# Substitutions in an antibody Fv against a putative bacteriocin export ABC transporter

The target was a putative bacteriocin export ABC transporter of the lactococcin 972 group, from Bacillota.

Target sequence: MIQIDKITKTFGNRVILKDYSLEIHQNSFTVIAGPSGSGKSTLLNIMGLLDVPDSGNVTLLDQRNLKPFSRSASTMLRKHIGYLFQNFALVPEKTVEYNLKIAMEGYKHSKDAMIDALKQVGLPNILDQYVYQCSGGEQQRIAIARLLLKPCDLILADEPTGSLDEANKYLIFDLLKTLQKLGKTLVIVTHDPDLIAQADNVIYLET

Starting Fv, numbered sequentially along each chain: VH: QVQLVQSGAEVKKPGASVKVSCKAFGYTFTKYDIHWVRQAPGQGLEWVGWIITKNGKTNYAQKFQGRVTMTRDTSISTAYMELSRLRSDDTAVYYCARAFTLLPPMDIWGQGTMVTVSS VL: DIQMTQSPSSVSASVGDRVTIACRASESVRMLLNWYQQRPGKAPQLLIYAVDILESGVPSRFSGSGSGTDFTLTINSLQPEDFATYYCQQAYSNPHTFGGGTKLEIK

This is the structural model for those sequences.
């Protein structure tokens, strides 16, 4: 659960969020929508401990006002928060195995665990392939498999289908809904009408 | 090596309950979920429900709601299905199967447990 | 509940034949469609998941296709061990319903 209480965030002279409050309930599927520049990614980054508000309070999993790059914030990110990015955040000149291993630092993992995670996203026997040889849909599924290899209760996704064709978009969407059914809490920044239509909650940000 | 072993056949009277066990070997029990599927003699497959082994959350087909209870004991890697108020049309082989957490096909099946309900 | 309809309910074929089995969903299940093989007296075994992904150890003569509501299992060059009953299953929504099955018999 995320509780945001009267946060304000400015960038130079521009007010991005002003006295903004929001609650994300455990196990919800929440979409954040709005025009470009409305603060969607800023809000997501505050929830994900990549940024702080100028004022107000943020509570994540009963821990209040964690500072980015602190020991407590690093523990929260390692044990409880997973990110999905539009650009996949994979190293394209390295193998799938390499990309999974670097996400598992601090955890004991076997090659069997990586093979198992890839099977769960429908990519058996891809471990030795270079990421640049993979389609965008395959790369996002690799990113989801990477996410399965660490503990997380909260999944934050920034345009997770934005680079995908129609068939792959729906596959990623179905995987995300399944993660919710398995007890995960999801917060998704998107303009995709199909994701918006299926959300438990839709949060519209205005400029 | 990776397998699910179910408890033995049961003969029950109408109105009784049955509890079928499903023990997992050769894999990490909490990394996969357990589905239960039944098959009446000479009939097709019928989905009963699933249990998420990590947290114990369940989902049951509507026709079994109120009569079925699925549980698990992670310390012994075992899932259970209990069906109450048995009637003759509950006579079937009951399978447990492990399923992927995502894209949930049932990739490993138990051997099945015959439950016979007769007066 | 999403109804899954298989056709035909049975088919007779010879070794070496090509066989197709159809599965239709009453509403879209997108790509969340699985195929199982059940030999007489045995538990079902996974053949194909997510429409067209072969499970490990499944011969390449098996293939799946389709999307949304209409799906096909194809067996090329039928072998003696392929005489069994085949089930489709949707995994899109609860309950995860099965098709009625297609019994493949030797001619």
């Amino acid at each position: 659960m995320i509780q945001i209480d009267k946060i304000t965030k400015t960038f130079g002279n521009r007010v991005i969020l002003k006295d903004y409050s929001l609650e994300i309930h455990q196990n919800s599927f929440t979409v954040i929508a709005g025009p470009s520049g409305s603060g969607k990614s800023t809000l997501l980054n505050i929830m994900g401990l990549l940024d702080v508000p100028d004022s107000g309070n943020v509570t994540l999993l009963d821990q209040r006002n964690l500072k980015p790059f602190s020991r407590s914030a690093s523990t929260m990110l390692r044990k409880h928060i997973g990110y999905l990015f539009q650009n996949f955040a994979l190293v394209p000149e390295k193998t799938v195995e390499y990309n999974l291993k670097i996400a598992m630092e601090g955890y004991k993992h076997s090659k069997d665990a990586m093979i198992d995670a890839l099977k769960q996203v429908g990519l058996p026997n891809i471990l030795d392939q270079y990421v640049y040889q993979c389609s965008g849909g395959e790369q996002q599924r690799i990113a989801i498999a990477r996410l399965l290899l660490k503990p997380c209760d909260l999944i934050l996704a920034d345009e997770p289908t934005g680079s995908l064709d129609e068939a792959n978009k729906y596959l990623i969407f179905d995987l995300l809904k399944t993660l919710q059914k398995l007890g995960k809490t999801l917060v998704i920044v998107t303009h995709d009408p199909d994701l918006i239509a299926q959300a438990d909650n839709v949060i519209y940000l205005e400029t | 090596q990776v397998q699910l072993v179910q408890s033995g056949a049961e003969v029950k009277k109408p109105g009784a309950s049955v509890k079928v066990s499903c023990k997992a070997f050769g894999y990490t029990f909490t990394k996969y979920d357990i589905h239960w599927v039944r098959q009446a003699p000479g009939q097709g497959l019928e989905w009963v429900g699933w249990i998420i082994t990590k947290n114990g959350k369940t989902n049951y087909a509507q026709k079994f709601q109120g009569r079925v209870t699925m549980t698990r004991d992670t310390s012994i890697s075992t899932a259970y299905m209990e069906l109450s108020r048995l009637r003759s049309d509950d006579t079937a082989v009951y399978y447990c199967a492990r399923a992927f957490t995502l894209l949930p096909p049932m990739d490993i099946w138990g051997q099945g447990t015959m439950v016979t309900v007769s007066s | 509940d999403i109804q899954m309809t298989q056709s035909p309910s049975s088919v007779s074929a010879s070794v070496g034949d090509r066989v197709t089995i159809a599965c239709r969903a009453s509403e879209s299940v997108r790509m969340l469609l699985n195929w199982y093989q059940q030999r007489p007296g045995k538990a079902p075994q996974l053949l194909i998941y997510a429409v067209d992904i072969l499970e490990s150890g499944v011969p390449s003569r098996f293939s799946g296709s389709g999307s949304g509501t209409d799906f096909t299992l194809t067996i090329n060059s039928l072998q003696p061990e392929d005489f069994a009953t085949y089930y489709c299953q949707q995994a899109y929504s609860n309950p995860h319903t099965f098709g009625g099955g297609t019994k493949l018999e030797i001619k």

All structures and binding changes described here were predicted by computation, and none was measured.

## VH p.Thr101Val / VL p.Glu55Asp

The first mutant combined two conservative substitutions. VH Thr101, in CDR-H3, lay against target Leu182 and hydrogen-bonded through its backbone to target Gln120, while VL Glu55, in CDR-L2, had no consistent contact.

The pair was predicted to improve binding and became the reference. Val101 kept both interactions, and Asp55 remained out of contact. Exchanging a hydroxyl for a methyl beside a leucine plausibly gave a better hydrophobic match, but neither substitution was tested alone.

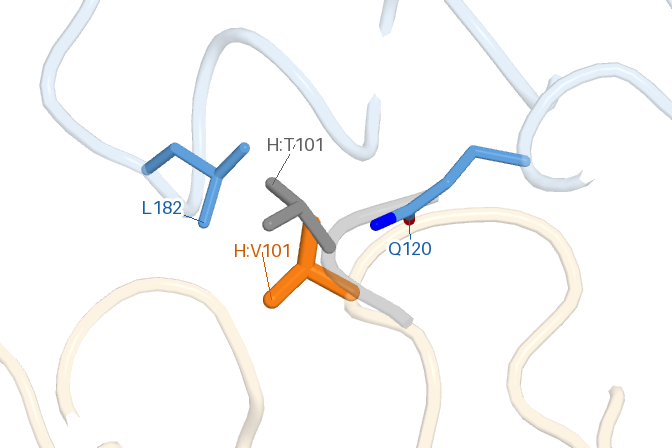
VH p.Thr101Val beside target Gln120 and Leu182, with the old side chain gray, the new one orange and target residues blue. Throughout, dashed lines are the polar contacts of just the one model drawn; the description keeps to bonds found in a majority of the models.

## VH p.Leu103Val

VH Leu103, further along CDR-H3, rested on Val121 and Leu175, both in target helices. Shortening it to valine was strongly disfavored by the calculation, and leucine stayed.

The mutant could not be placed reliably on the target. Valine is also hydrophobic, but it branches closer to the backbone and probably could not reach across this patch.

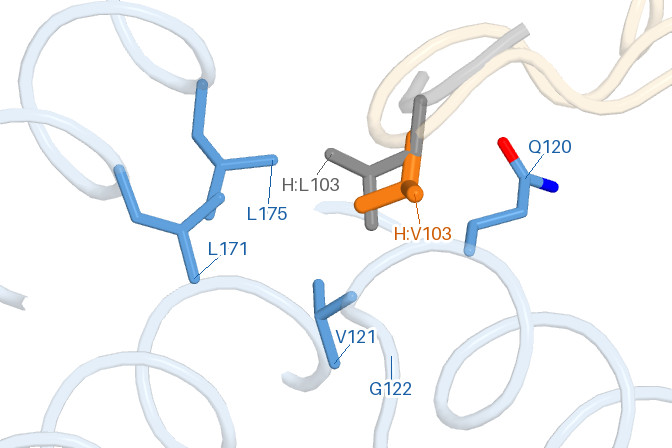
VH p.Leu103Val with target Gln120, Val121, Gly122, Leu171 and Leu175.

## VL p.Arg30Leu

In CDR-L1, VL Arg30 leaned on target Tyr170 and formed a salt bridge with target Asp174. Leucine in its place was predicted to diminish binding greatly, so the reference stood.

No dependable model of the complex emerged. Leucine offers nothing polar to a carboxylate, and it likely made a poor substitute for arginine's long, hydrogen-bonding side chain.

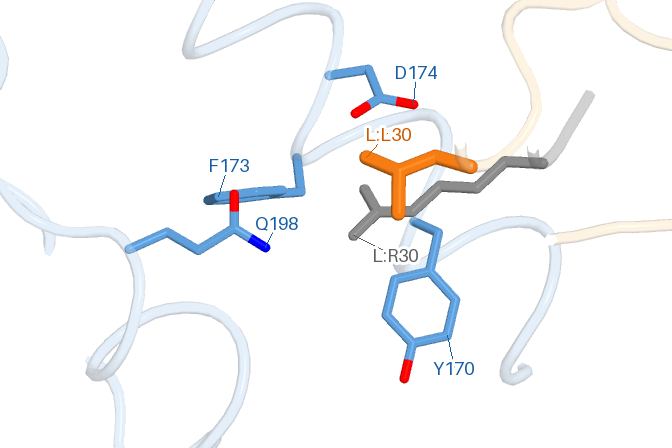
VL p.Arg30Leu near target Tyr170, Phe173, Asp174 and Gln198.

## VL p.Ile53Val

VL Ile53, in CDR-L2, sat against Gly122 and Pro124 in a target loop. Trimming it to valine was favored by the calculation, and this mutant became the reference.

Val53 touched the same residues, so the contacts alone did not explain the gain. Glycine and proline allow a close approach to the backbone, where a smaller side chain may have fitted more comfortably.

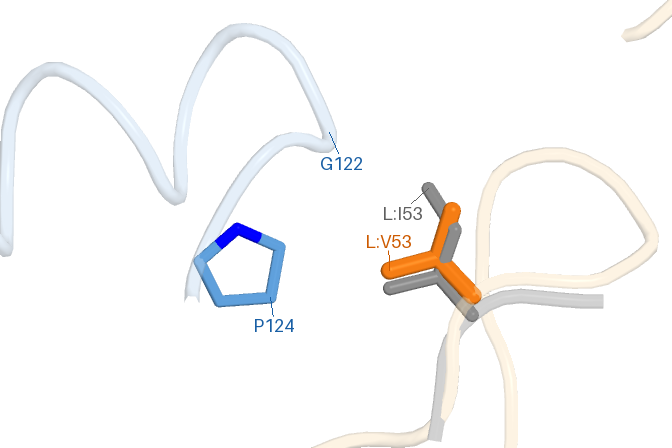
VL p.Ile53Val against target Gly122 and Pro124.

## VL p.Arg30Tyr

Tyrosine next replaced VL Arg30, which in this reference lay along target Tyr170 and Asp174 and paired with the aspartate's charge. The substitution was predicted to impair binding and was dropped.

Tyr30 still met Tyr170 but lost Asp174, while VH Ile52 picked up a contact with target Lys181. Neither contact, it seemed, made up for the missing salt bridge.

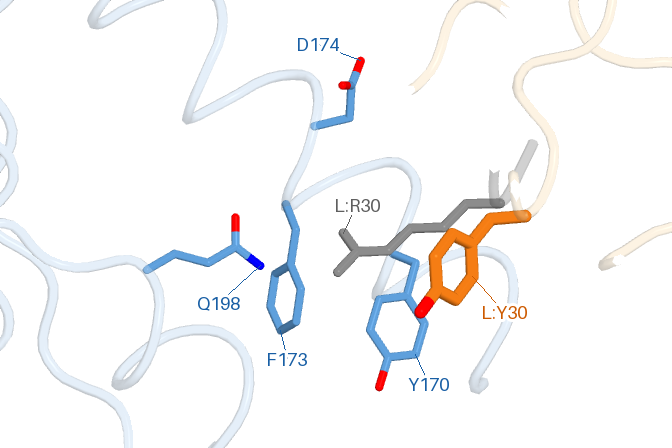
VL p.Arg30Tyr with target Tyr170, Phe173, Asp174 and Gln198.

## VL p.Val53Tyr

VL Val53, seated on target Gly122 and Pro124, was changed to tyrosine. The calculation disfavored this heavily, and valine was retained.

The mutant had no convincing binding mode to inspect. Taken with the preference for valine over isoleucine, the result suggested that there was too little room against this loop for an aromatic ring.

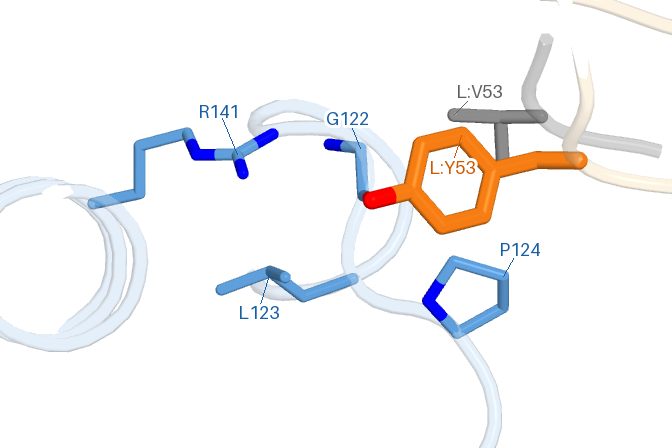
VL p.Val53Tyr beside target Gly122, Leu123, Pro124 and Arg141.

## VL p.Tyr49Asn

VL Tyr49, a framework residue, hydrogen-bonded to the backbone of target Lys119 and lay over target Gly122. Asparagine here was predicted to impair binding severely and was not kept.

The position of the Fv on the target became uncertain. Asparagine can form hydrogen bonds, but it was presumably too short to reach the same backbone, and it had no ring to cover the glycine.

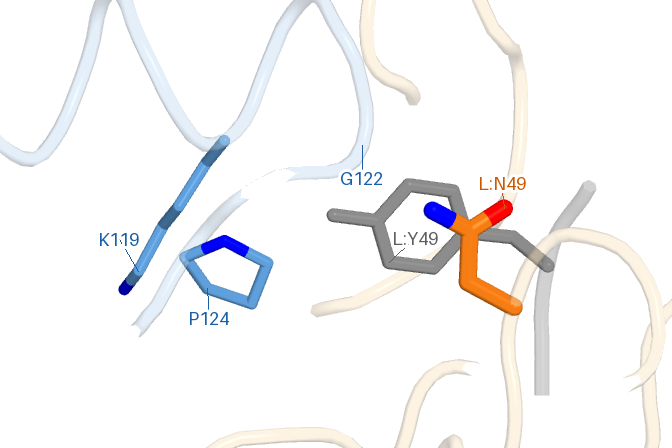
VL p.Tyr49Asn with target Lys119, Gly122 and Pro124.

## VL p.Asn94Asp

VL Asn94, in CDR-L3, made no persistent contact with the target. Converting it to aspartate was predicted to boost binding, and the substitution joined the reference.

Asp94 made no persistent contact either, leaving the gain without a direct explanation. An effect on loop conformation or longer-range electrostatics was possible.

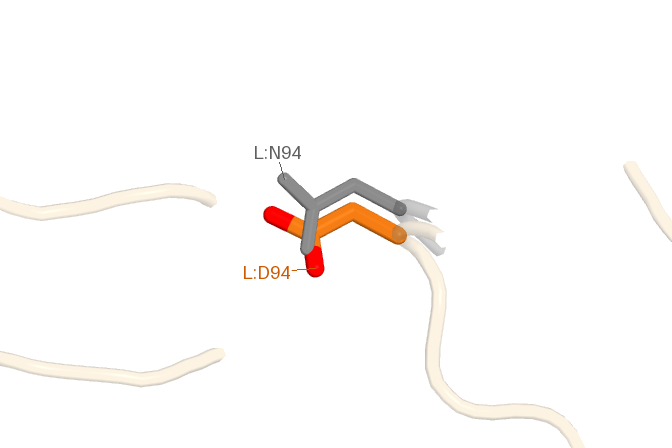
VL p.Asn94Asp, with no target residue near enough to be drawn.

## VL p.Arg30Tyr in the VL Asp94 background

Tyrosine was tried again at VL Arg30, which still contacted target Tyr170 and held its salt bridge to target Asp174. Once more the calculation disfavored it, and arginine remained.

Tyr30 again kept only Tyr170, and this time VL Met31 gained a contact with target Ala167. The same loss in both backgrounds strengthened the inference that the interaction with Asp174 mattered.

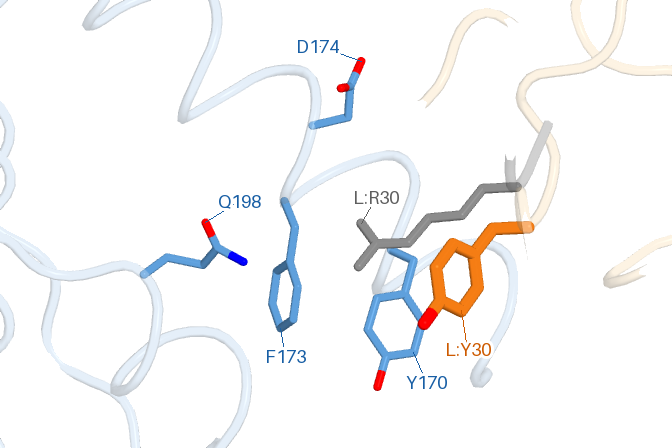
VL p.Arg30Tyr alongside target Tyr170, Phe173, Asp174 and Gln198.

## VH p.Lys54Val

VH Lys54, in CDR-H2, held its positive charge close to that of target Lys184. Replacing it with valine left predicted binding essentially unchanged, and the reference kept its lysine.

Val54 removed the charge pairing and only grazed target Leu182. The apparent repulsion may have cost little, since flexible lysines can move apart and be screened by solvent.

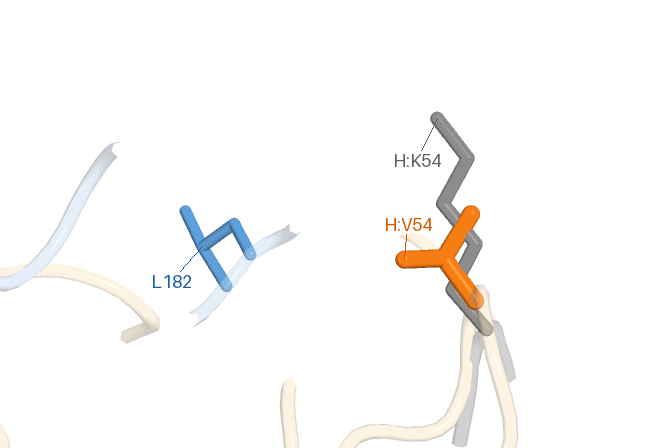
VH p.Lys54Val near target Leu182.

## VH p.Asp33Asn

VH Asp33, in CDR-H1, made only glancing contact with target Leu182. Its neutral counterpart, asparagine, was predicted to improve binding and was carried forward.

Asn33 touched the leucine just as lightly, but VH Ile52 now settled against Leu182, as it had in the starting design. Removing a charge beside this hydrophobic contact may have made it easier to bury.

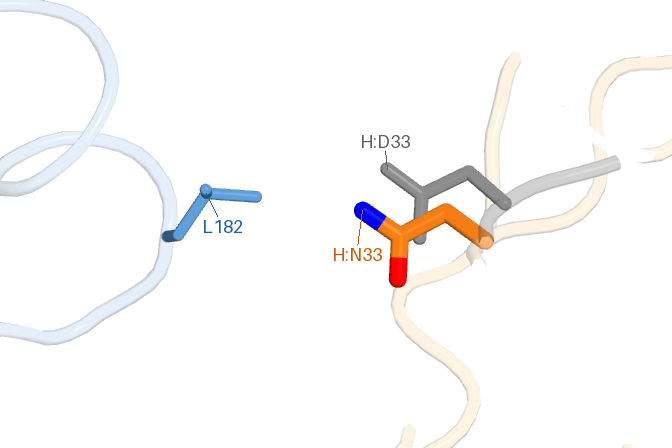
VH p.Asp33Asn beside target Leu182.

## VH p.Phe100Lys / VH p.Leu102Ser

This mutant put lysine and serine into CDR-H3. VH Phe100 had lain against target Lys119 and Gln120. VH Leu102 had nestled among target Gln120, Leu148, Leu175, Thr178 and Leu179, with a backbone hydrogen bond to Gln120.

The pair was predicted to diminish binding sharply and was discarded. No trustworthy arrangement of the complex was obtained. Serine would leave a largely hydrophobic pocket unfilled, and lysine would bring a like charge toward Lys119, but their effects could not be separated.

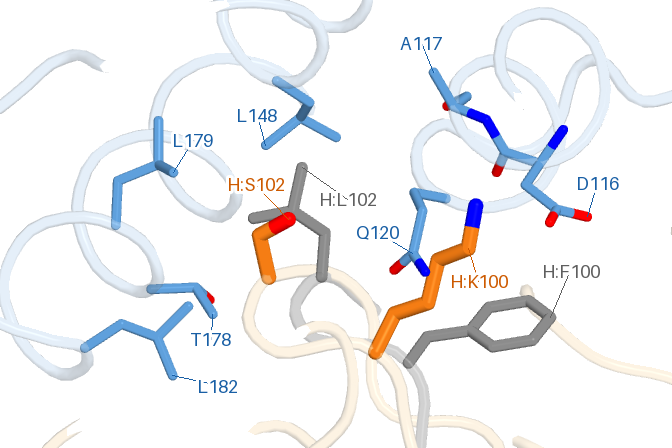
VH p.Phe100Lys / VH p.Leu102Ser laid onto the earlier design's pose, with target Asp116, Gln120, Leu148, Thr178, Leu179 and Leu182.

## VL p.Arg30Lys

Lysine was substituted for VL Arg30, the partner of target Tyr170 and Asp174, preserving the positive charge. This was predicted to impair binding, and the reference was unchanged.

Lys30 touched Tyr170 but formed no salt bridge with Asp174. Charge alone was apparently insufficient. Since leucine, tyrosine and lysine all fell short, the site probably depended on the reach and hydrogen-bonding geometry of the guanidinium group.

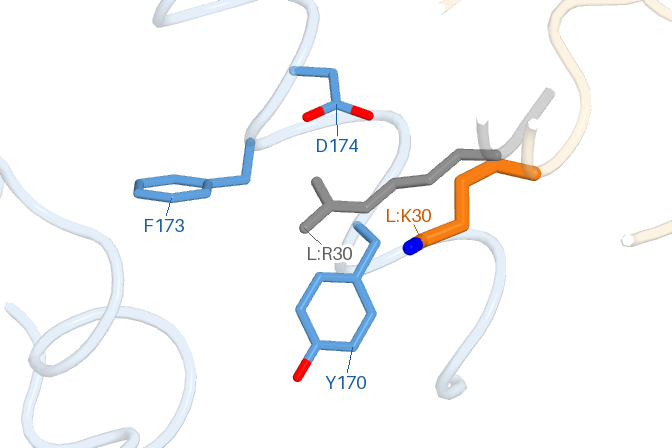
VL p.Arg30Lys with target Tyr170, Phe173 and Asp174.

## VH p.Leu102Val / VL p.Ser56Ala

Valine replaced VH Leu102 in its pocket between the target helices, and alanine replaced VL Ser56, a CDR-L2 residue that hydrogen-bonded to target Lys119. The combination was disfavored by the calculation, and neither substitution was kept.

Val102 still touched target Gln120, Leu148 and Leu175, but lost Thr178, Leu179 and its backbone hydrogen bond. Ala56 had no stable contact. VH Leu103 gained a main-chain hydrogen bond with the Gln120 backbone, and VH Arg98 came near the like-charged Lys119, suggesting that CDR-H3 had shifted. An underfilled pocket, the missing serine hydroxyl or both could have been responsible.

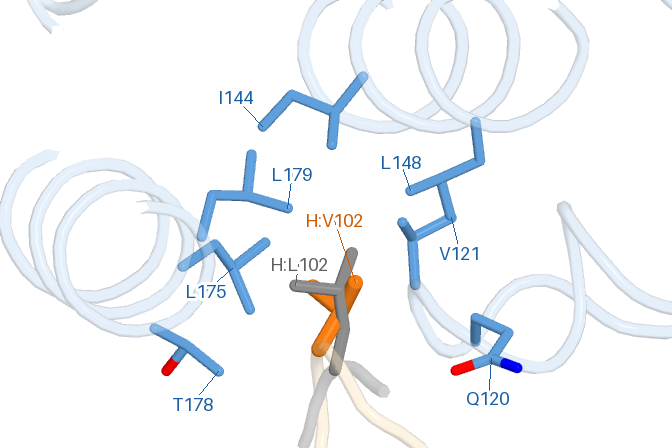
VH p.Leu102Val among target Gln120, Val121, Ile144, Leu148, Leu175, Thr178 and Leu179.

## VH p.Thr53Val / VL p.Tyr92Arg

VH Thr53, a CDR-H2 residue with no regular target contact, became valine, while VL Tyr92, which rested on target Asp174 from CDR-L3, became arginine. Predicted binding was about the same, and the reference stayed.

Neither new residue engaged the target consistently, so placing an arginine near Asp174 did not produce a salt bridge. The tyrosine contact may have been dispensable, unless the substitutions offset one another.

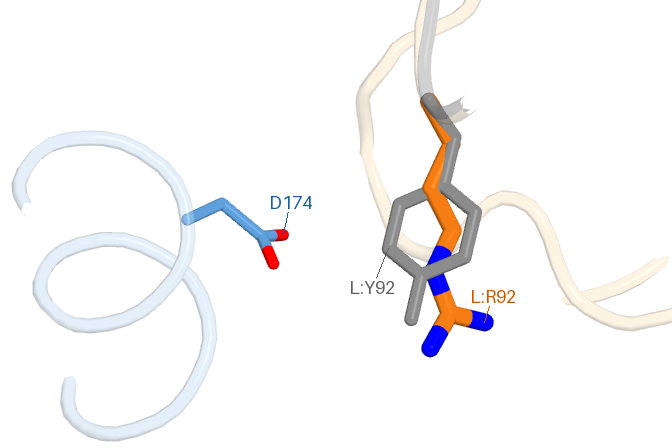
VL p.Tyr92Arg near target Asp174.

## The final design

The best design of the series was the reference carrying VH p.Asp33Asn / VH p.Thr101Val / VL p.Ile53Val / VL p.Glu55Asp / VL p.Asn94Asp. It was strongly favored by the calculation over the starting Fv, and its interface was modelled with confidence.

Final sequence: VH: QVQLVQSGAEVKKPGASVKVSCKAFGYTFTKYNIHWVRQAPGQGLEWVGWIITKNGKTNYAQKFQGRVTMTRDTSISTAYMELSRLRSDDTAVYYCARAFVLLPPMDIWGQGTMVTVSS VL: DIQMTQSPSSVSASVGDRVTIACRASESVRMLLNWYQQRPGKAPQLLIYAVDVLDSGVPSRFSGSGSGTDFTLTINSLQPEDFATYYCQQAYSDPHTFGGGTKLEIK

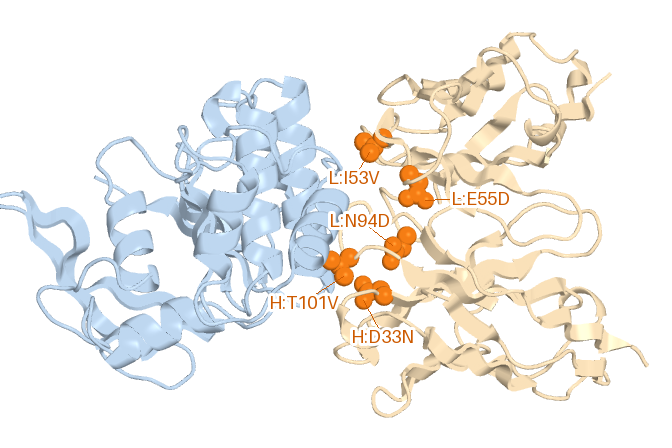
The whole final complex, with the target pale blue, the binder pale orange and the side chains that differ from the start as orange spheres.

## What the predictions favored against this target

The predictions favored a hydrophobic CDR-H3 laid against the target helices. VH Leu102 filled the pocket lined by target Leu148, Leu175, Thr178 and Leu179, and VH Leu103 covered target Val121 and Leu175. Beside them, VH Phe100 rested on target Lys119 and Gln120, while VH Val101 and Ile52 met target Leu182, near which neutral asparagine was preferred to aspartate at VH 33. Backbone hydrogen bonds from VH 101 and 102 tied the loop to Gln120, and VH Tyr32 added a hydrogen bond to target Asp116.

On the light chain, the calculation preferred arginine at VL 30 for target Tyr170 and Asp174, tyrosine at VL 49 for the target's Lys119 backbone and Gly122, and a compact valine at VL 53 against target Gly122 and Pro124. VL Ser56, Leu32 and Tyr92 made further contacts whose individual worth was not isolated. Aspartate was favored at VL 94 for reasons the contacts did not reveal.

The changes to avoid, on these predictions, were shortening the CDR-H3 leucines, making that loop's hydrophobic residues polar, adding bulk at VL 53, giving up the ring of VL Tyr49, and replacing VL Arg30, even with lysine.